The target is an FAD-binding oxidoreductase from Bdellovibrionota.

Target sequence: MRVKIKKLWPVIAGLFLFFAIQPAKASDTSLKNFESDYCTYFPEGTLEKPDLWKSCCFDHDLRYWFGGSSADMLMADNKLRNCVTQKAGSFYGNLMYYGVRAGHFSPVKNERKWSWGWNFERAFKPLDPQEKKIINHALNELNLDREYLKAFKKFYSL

Starting minibinder: MKEKIKEELEKTLKALEEAAKEGEETGEYNFYFLKVKRENGKLIVNFFGNEWEVKPEHEEDVLMAAKLLINFLRPYVKTLLKRLEKQ

Structure prediction before any mutation:
């Protein structure tokens, strides 16, 4: 337990939290900057090819960033499985798929949970046209491979 | 330094082999960061120190995830150990 200095911290933190609790306006929907930790808690490849399916996890992270409906989440998880299966076979594809599905049932807090990029707690629901405009703009800022981005946007009707 | 790394890999591999055998025989897993056990008909998971009860409709997915992770790590650690021994 920290002694005398820590007794001032609750007061300072309280003042900081008071100023920090001002919410963004409901009409000011925004998407946080994208960040990827690739395959969280799971391997990104084999010992011989340690990055073999790292790109599959990157694609999955992009979809989790802006989220969507629960059907969209299942689709993203299946795309992860198919991507890893194509690169490394069905054993590894299933490893990654069941890992992320099991993770949805864990009480462990995850800063990269489905729809984590929005500045509000987003429910499972289809992406609306305003959100799609925000996502489309944000994707352009990521300097992604042109052919990859084109296919990605086509999938989401962006 | 090499000898200590080798000892830790050997202990890890033994633990993985024991976890895989237990999983095949009982459907339960006991490994450092992953424990899966059934108590009073309920599936309990401990993952990196976080423990929770798995809902019945999710049990198949959780058990498959545990099985696949353990069986991924076994050959991975075996290969690391073999590479270390050749040096």
């Amino acid at each position: 337990m920290r002694v005398k200095i820590k007794k001032l911290w609750p007061v300072i933190a309280g003042l900081f939290l008071f100023f920090a609790i001002q919410p963004a306006k409901a009409s000011d929907t925004s998407l946080k900057n994208f960040e990827s930790d690739y395959c969280t808690y799971f391997p990104e490849g084999t010992l011989e090819k340690p990055d073999l399916w790292k790109s599959c996890c990157f694609d999955h992270d992009l979809r989790y960033w802006f989220g969507g409906s629960s059907a969209d989440m299942l689709m993203a998880d299946n795309k992860l499985r198919n991507c890893v299966t194509q690169k490394a076979g069905s054993f590894y594809g299933n490893l990654m798929y069941y890992g992320v599905r099991a993770g949805h049932f864990s009480p462990v807090k995850n800063e990269r949970k489905w729809s984590w990029g929005w500045n509000f707690e987003r429910a499972f629901k289809p992406l609306d046209p305003q959100e799609k405009k925000i996502i489309n703009h944000a994707l352009n800022e990521l300097n992604l491979d042109r052919e990859y981005l084109k296919a990605f946007k086509k999938f989401y009707s962006l | 330094m090499k000898e200590k790394i080798k000892e830790e890999l050997e202990k890890t591999l033994k633990a993985l082999e024991e976890a895989a055998k237990e999983g095949e025989e009982t459907g339960e897993y006991n490994f450092y960061f992953l424990k899966v056990k059934r108590e009073n008909g309920k599936l309990i998971v401990n993952f990196f120190g976080n423990e929770w009860e798995v809902k019945p409709e999710h049990e198949e997915d959780v058990l498959m995830a545990a099985k696949l992770l353990i069986n991924f790590l076994r050959p991975y650690v075996k290969t690391l150990l073999k590479r270390l021994e050749k040096q």

Every structure and every binding outcome described here is a computational prediction rather than a measurement.

The first mutant carries L80K. Predicted outcome: loss of affinity relative to the starting design, which is our template, meaning the best design so far. Binder Leu80, on helix 2, rests against Leu47 in a target loop. With lysine there, the binder cannot be placed reliably, so there are no new contacts to inspect. A charged side chain is probably a poorer partner for the target's leucine, and the edit is dropped.

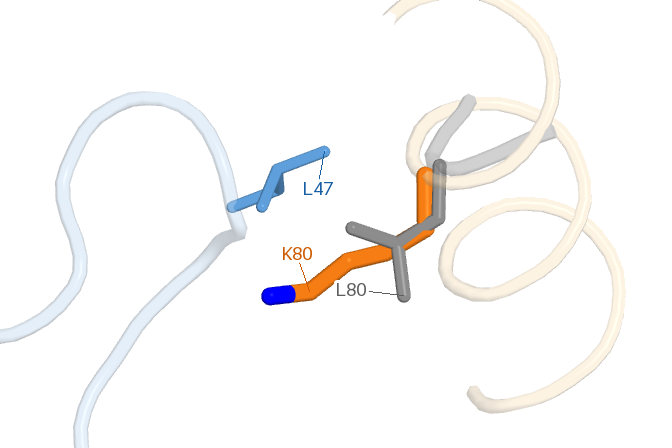
L80K near target Leu47, overlaid on the template's pose, with the old side chain in gray, the new one in orange and the target in blue. The close-ups each come from a single predicted structure, whose polar contacts are dashed; the description keeps to bonds found in a majority of the models.

Predicted affinity class for F72D: severely compromised. In the template, Phe72 of helix 2 sits among the target's Pro43, Phe91, Tyr92 and Leu95. The mutant has no dependable bound structure, but aspartate removes the ring and offers a charge to a largely nonpolar patch, which would plausibly cost both packing and hydration. Phe72 stays.

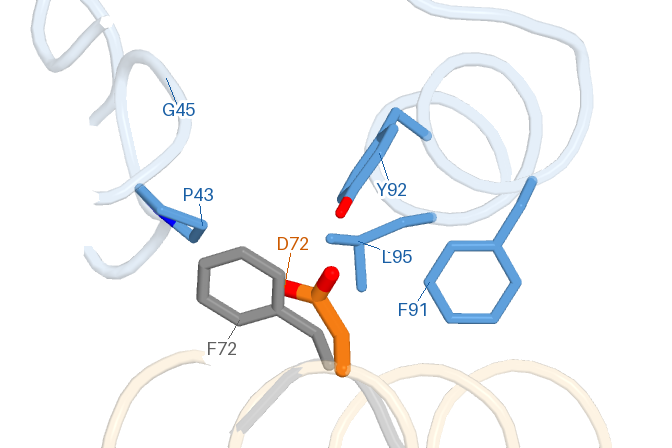
F72D overlaid on the template's pose, with target Pro43, Phe91, Tyr92 and Leu95.

Due to L68F and R83G together, the modelled interaction is greatly undermined. Both sites lie on binder helix 2, where Leu68 meets target Phe91, Asn94 and Leu95, and Arg83 meets target Leu47. Phenylalanine may be too bulky, while glycine gives up a side chain and tends to loosen a helix. The mutant's placement is uncertain, and the two effects cannot be separated.

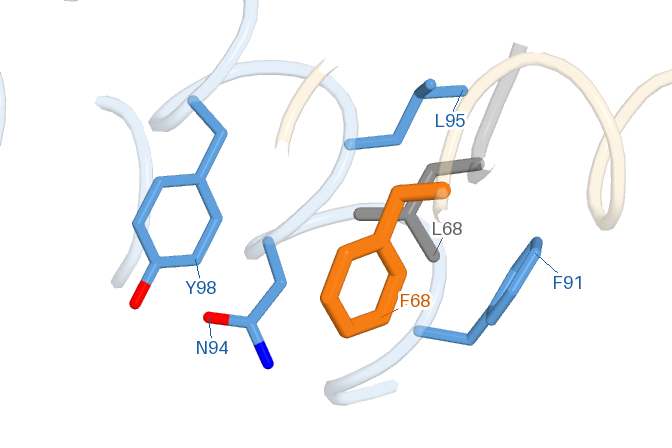
L68F with target Phe91, Asn94, Leu95 and Tyr98.

The mutant with F47Y and L80V is expected to bind more weakly than the template. The binder's Phe47, on strand 3, has no lasting contact with the target, whereas its Leu80 touches the target's Leu47. Valine is shorter and less suited to a helix, so it may maintain that contact poorly. No trustworthy complex emerges, however, and the added tyrosine hydroxyl could also matter.

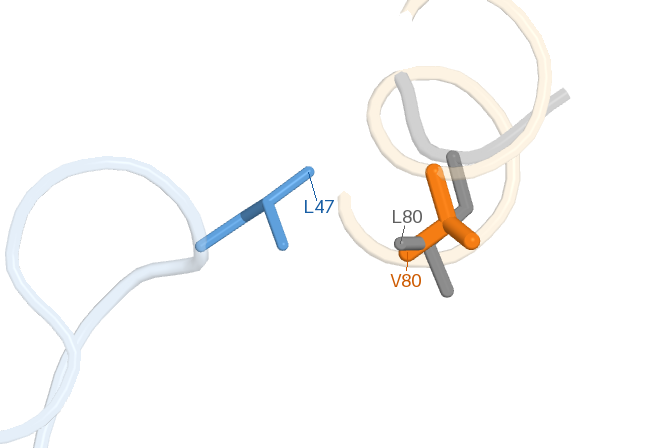
L80V overlaid on the template's pose, beside target Leu47.

Next is L68K. Predicted outcome: a large loss of affinity. This edit isolates binder position 68, where leucine lies against Phe91, Asn94 and Leu95 on a helical stretch of the target. The lysine mutant finds no well-defined position. The likely difficulty is burying a charged amino group among mostly hydrophobic neighbours, and the template keeps its leucine.

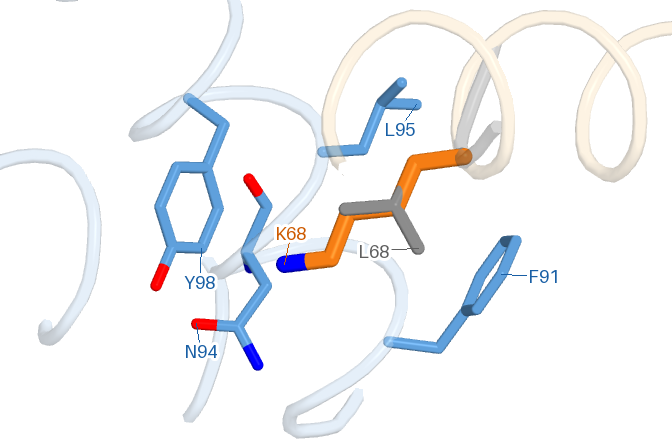
L68K overlaid on the template's pose, with target Phe91, Asn94, Leu95 and Tyr98.

Computed affinity class for H58I with Y76L: severely compromised. These edits are far apart on binder helix 2, with His58 touching target Phe105 and Tyr76 touching target Leu47. Each trades a flat ring for a branched aliphatic group, which may fit less well even though it is hydrophobic. Without a reliable model of the mutant complex or separate tests, neither edit can take the blame alone.

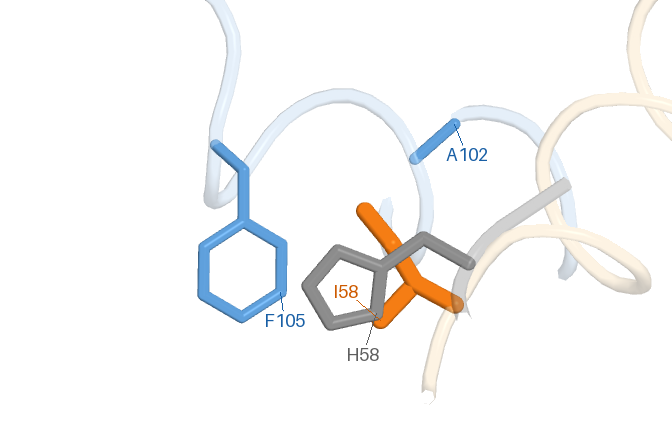
H58I with target Ala102 and Phe105.

With L68I and L80R, the predicted interaction is greatly undermined. The binder loses the leucine facing target Phe91, Asn94 and Leu95, along with the one facing target Leu47, and the replacement contacts cannot be assigned. Arginine puts a charge at position 80, as lysine did. Isoleucine keeps position 68 nonpolar but branches closer to the backbone, so shape may contribute too. Neither edit is retained.

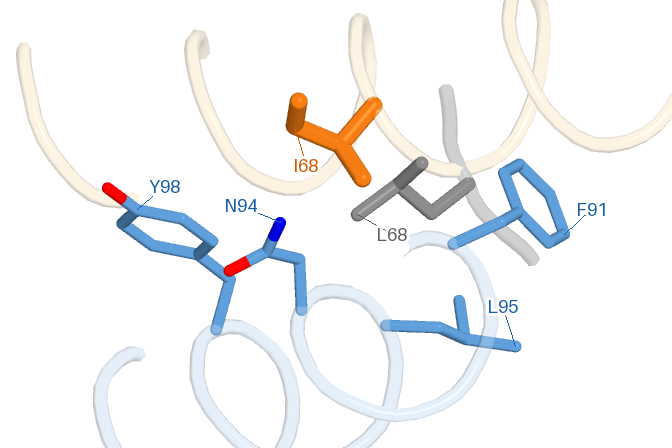
L68I with target Phe91, Asn94, Leu95 and Tyr98.

The D61K mutant is predicted to show much weaker binding than the template. Asp61, on binder helix 2, leans against target Tyr98, and reversing its charge leaves the binding arrangement unresolved. Target Arg101 is nearby and might repel lysine, and the aromatic surroundings may also be a poor home for a charged group. This result alone does not show that aspartate is ideal.

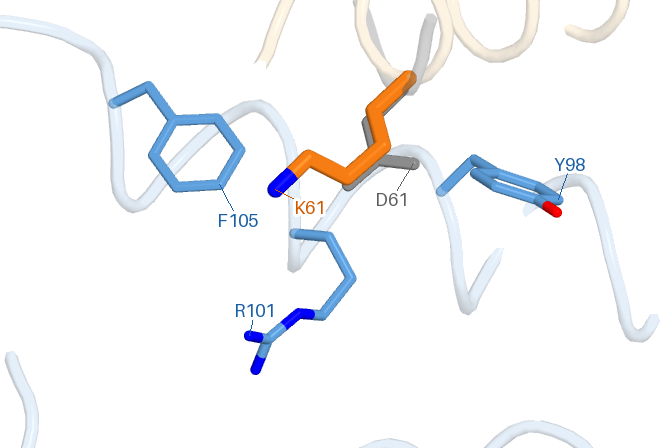
D61K overlaid on the template's pose, with target Tyr98, Arg101 and Phe105.

Now take F47S with M64F. Predicted outcome: a large loss of affinity. Met64 on binder helix 2 contacts target Tyr98, and a rigid ring may not fit where flexible methionine does. Binder Phe47 makes no consistent target contact, so a small polar serine there might instead disturb the binder's own fold. The mutant gives no dependable complex that would distinguish these explanations.

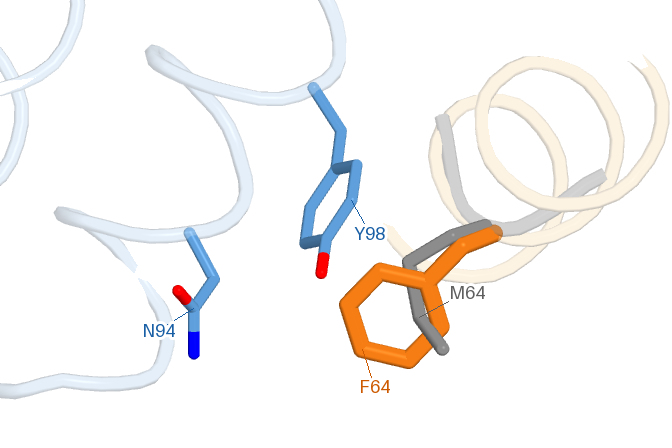
M64F overlaid on the template's pose, with target Asn94 and Tyr98.

Modelled affinity class for F72I with R83Q: severely compromised. Isoleucine keeps binder position 72 hydrophobic, but probably cannot span target Pro43, Phe91, Tyr92 and Leu95 as the broad phenylalanine ring does. Glutamine also shortens the binder side chain that lay against target Leu47. The new contacts are unknown, and either edit could contribute.

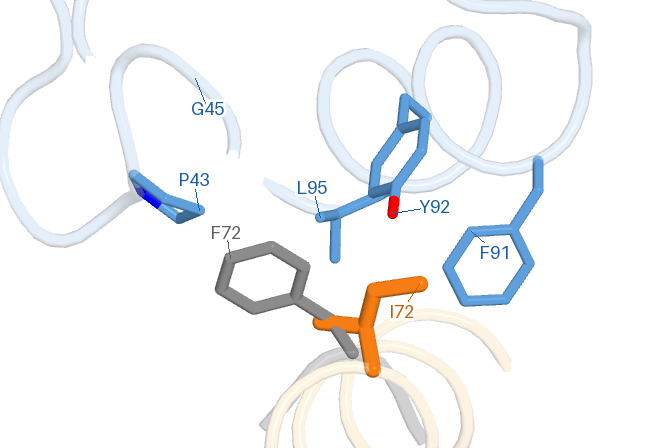
F72I overlaid on the template's pose, with target Pro43, Phe91, Tyr92 and Leu95.

Under N40D and N71G, the computed interaction is essentially undisturbed. Binder position 40 lies in a loop and has no regular target contact as either asparagine or aspartate. On helix 2, Asn71 rests against target Phe91, which Gly71 only grazes. That contact therefore seems to contribute little, a reminder that touching the target does not make a residue essential. With nothing gained, the template is still the starting design.

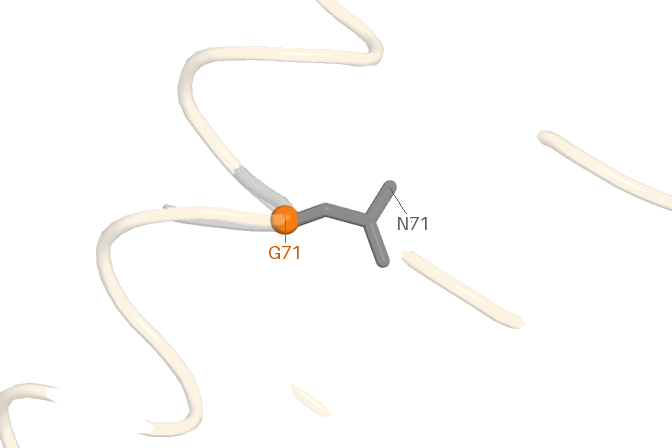
N71G with the template overlaid on the mutant's pose, and no target residue near enough to be drawn.

The F72R mutant is expected to bind far more weakly than the template. Binder Phe72 again gives up its place among target Pro43, Phe91, Tyr92 and Leu95, and no convincing bound arrangement results. Single edits to a short acid and a long base now give the same kind of outcome. The natural inference is that this patch favors a nonpolar ring over a charge of either sign.

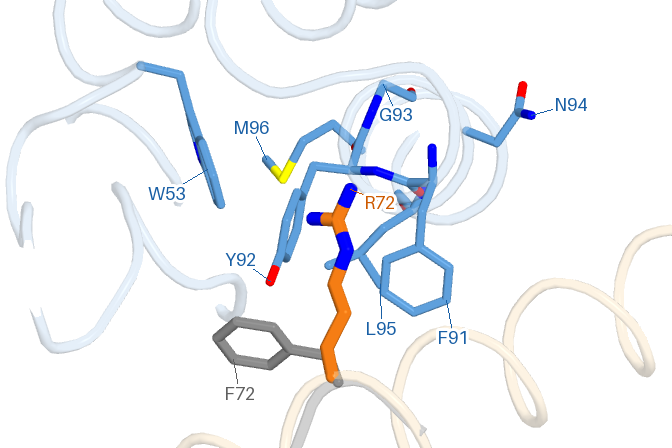
F72R overlaid on the template's pose, with target residues including Trp53, Phe91, Tyr92 and Leu95.

Consider D61I. Predicted outcome: a large gain of affinity. Where binder Asp61 touches only target Tyr98, Ile61 keeps that contact and also reaches target Arg101, Ala102 and Phe105. The rings, the alanine methyl group and the aliphatic part of arginine plausibly form a hydrophobic seat that isoleucine fills without burying a charge. This also fits D61K, which merely exchanged one charge for another. The D61I mutant becomes the template.

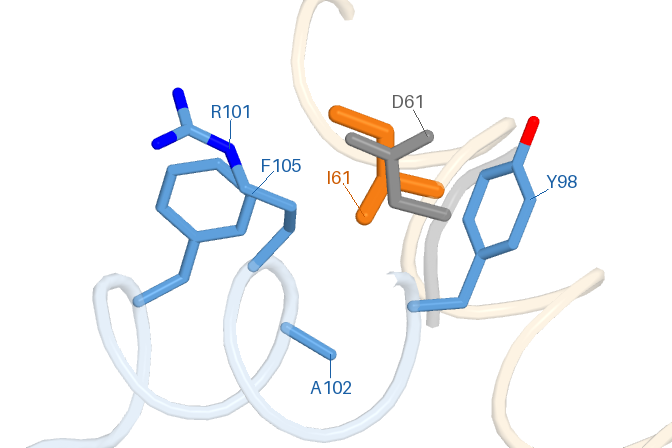
D61I with target Tyr98, Arg101, Ala102 and Phe105.

Predicted affinity class for F48L with P75I: improved over the new template. Binder position 48, in a loop, has no persistent target contact before or after the edit. Pro75 on helix 2 has none either, but Ile75 settles against target Phe91. Added nonpolar contact and the removal of a proline from a helix make P75I the more obvious explanation, although no mutant isolates it from F48L. Both edits join the template.

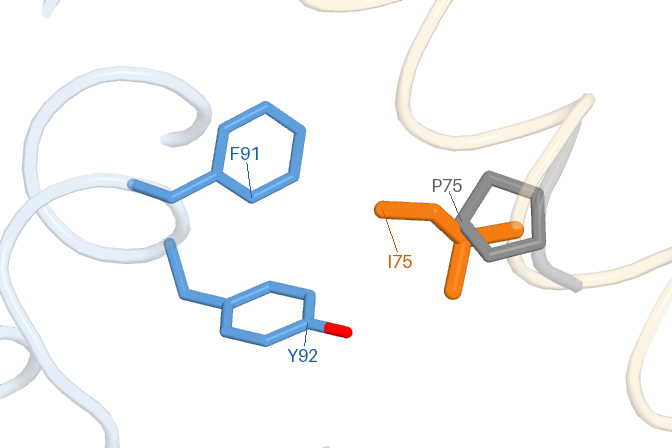
P75I with target Phe91 and Tyr92.

With L69I, the modelled interaction is about as strong as before. Leu69 on binder helix 2 only brushes target Leu95, and isoleucine does the same. A change of branching probably matters little at so marginal a contact. The template keeps Leu69.

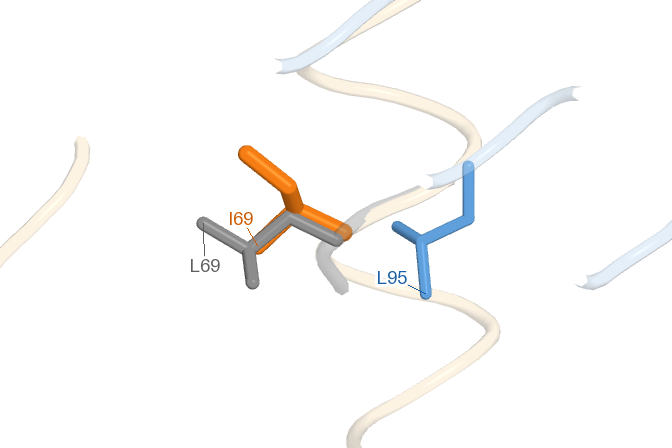
L69I beside target Leu95.

The best design overall carries F48L, D61I and P75I, and it is predicted to bind far better than the starting design. Its confidently modelled interface retains the original contacts. Besides the additions at positions 61 and 75, binder Leu68 now also touches target Tyr98, and binder Arg83 forms a hydrogen bond to the backbone of target Leu47.

Final sequence: MKEKIKEELEKTLKALEEAAKEGEETGEYNFYFLKVKRENGKLIVNFLGNEWEVKPEHEEIVLMAAKLLINFLRIYVKTLLKRLEKQ

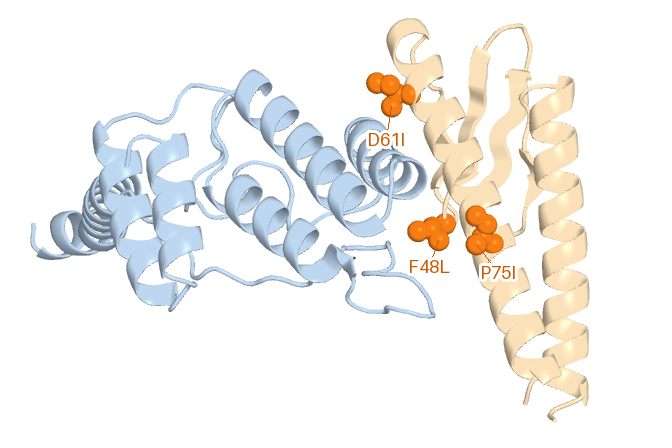
The final complex, with the target in pale blue, the binder in pale orange and the side chains changed by F48L, D61I and P75I as orange spheres.

For this target, the predictions favor a binder helix that presents well-fitted nonpolar side chains. The clearest preferences are isoleucine at binder position 61, against target Tyr98, Arg101, Ala102 and Phe105, and leucine at 68 and phenylalanine at 72, around target Phe91 and Leu95. Leucine at 80 suits target Leu47. Isoleucine at 75 extends the contact with target Phe91, though its support comes only from a paired edit.

Binder His58, Met64, Tyr76 and Arg83 are sensible to keep, with the caution that each is changed only alongside another edit. The strand 4 contacts remain untested: binder Asn50 touches target Val108, and binder Trp52 hydrogen bonds to the backbone of target Phe105. Binder positions 40, 69 and 71 appear tolerant of the edits tried. Above all, the predictions argue against charge at positions 61, 68, 72 and 80, and against assuming that one hydrophobic side chain can stand in for another in the middle of the interface.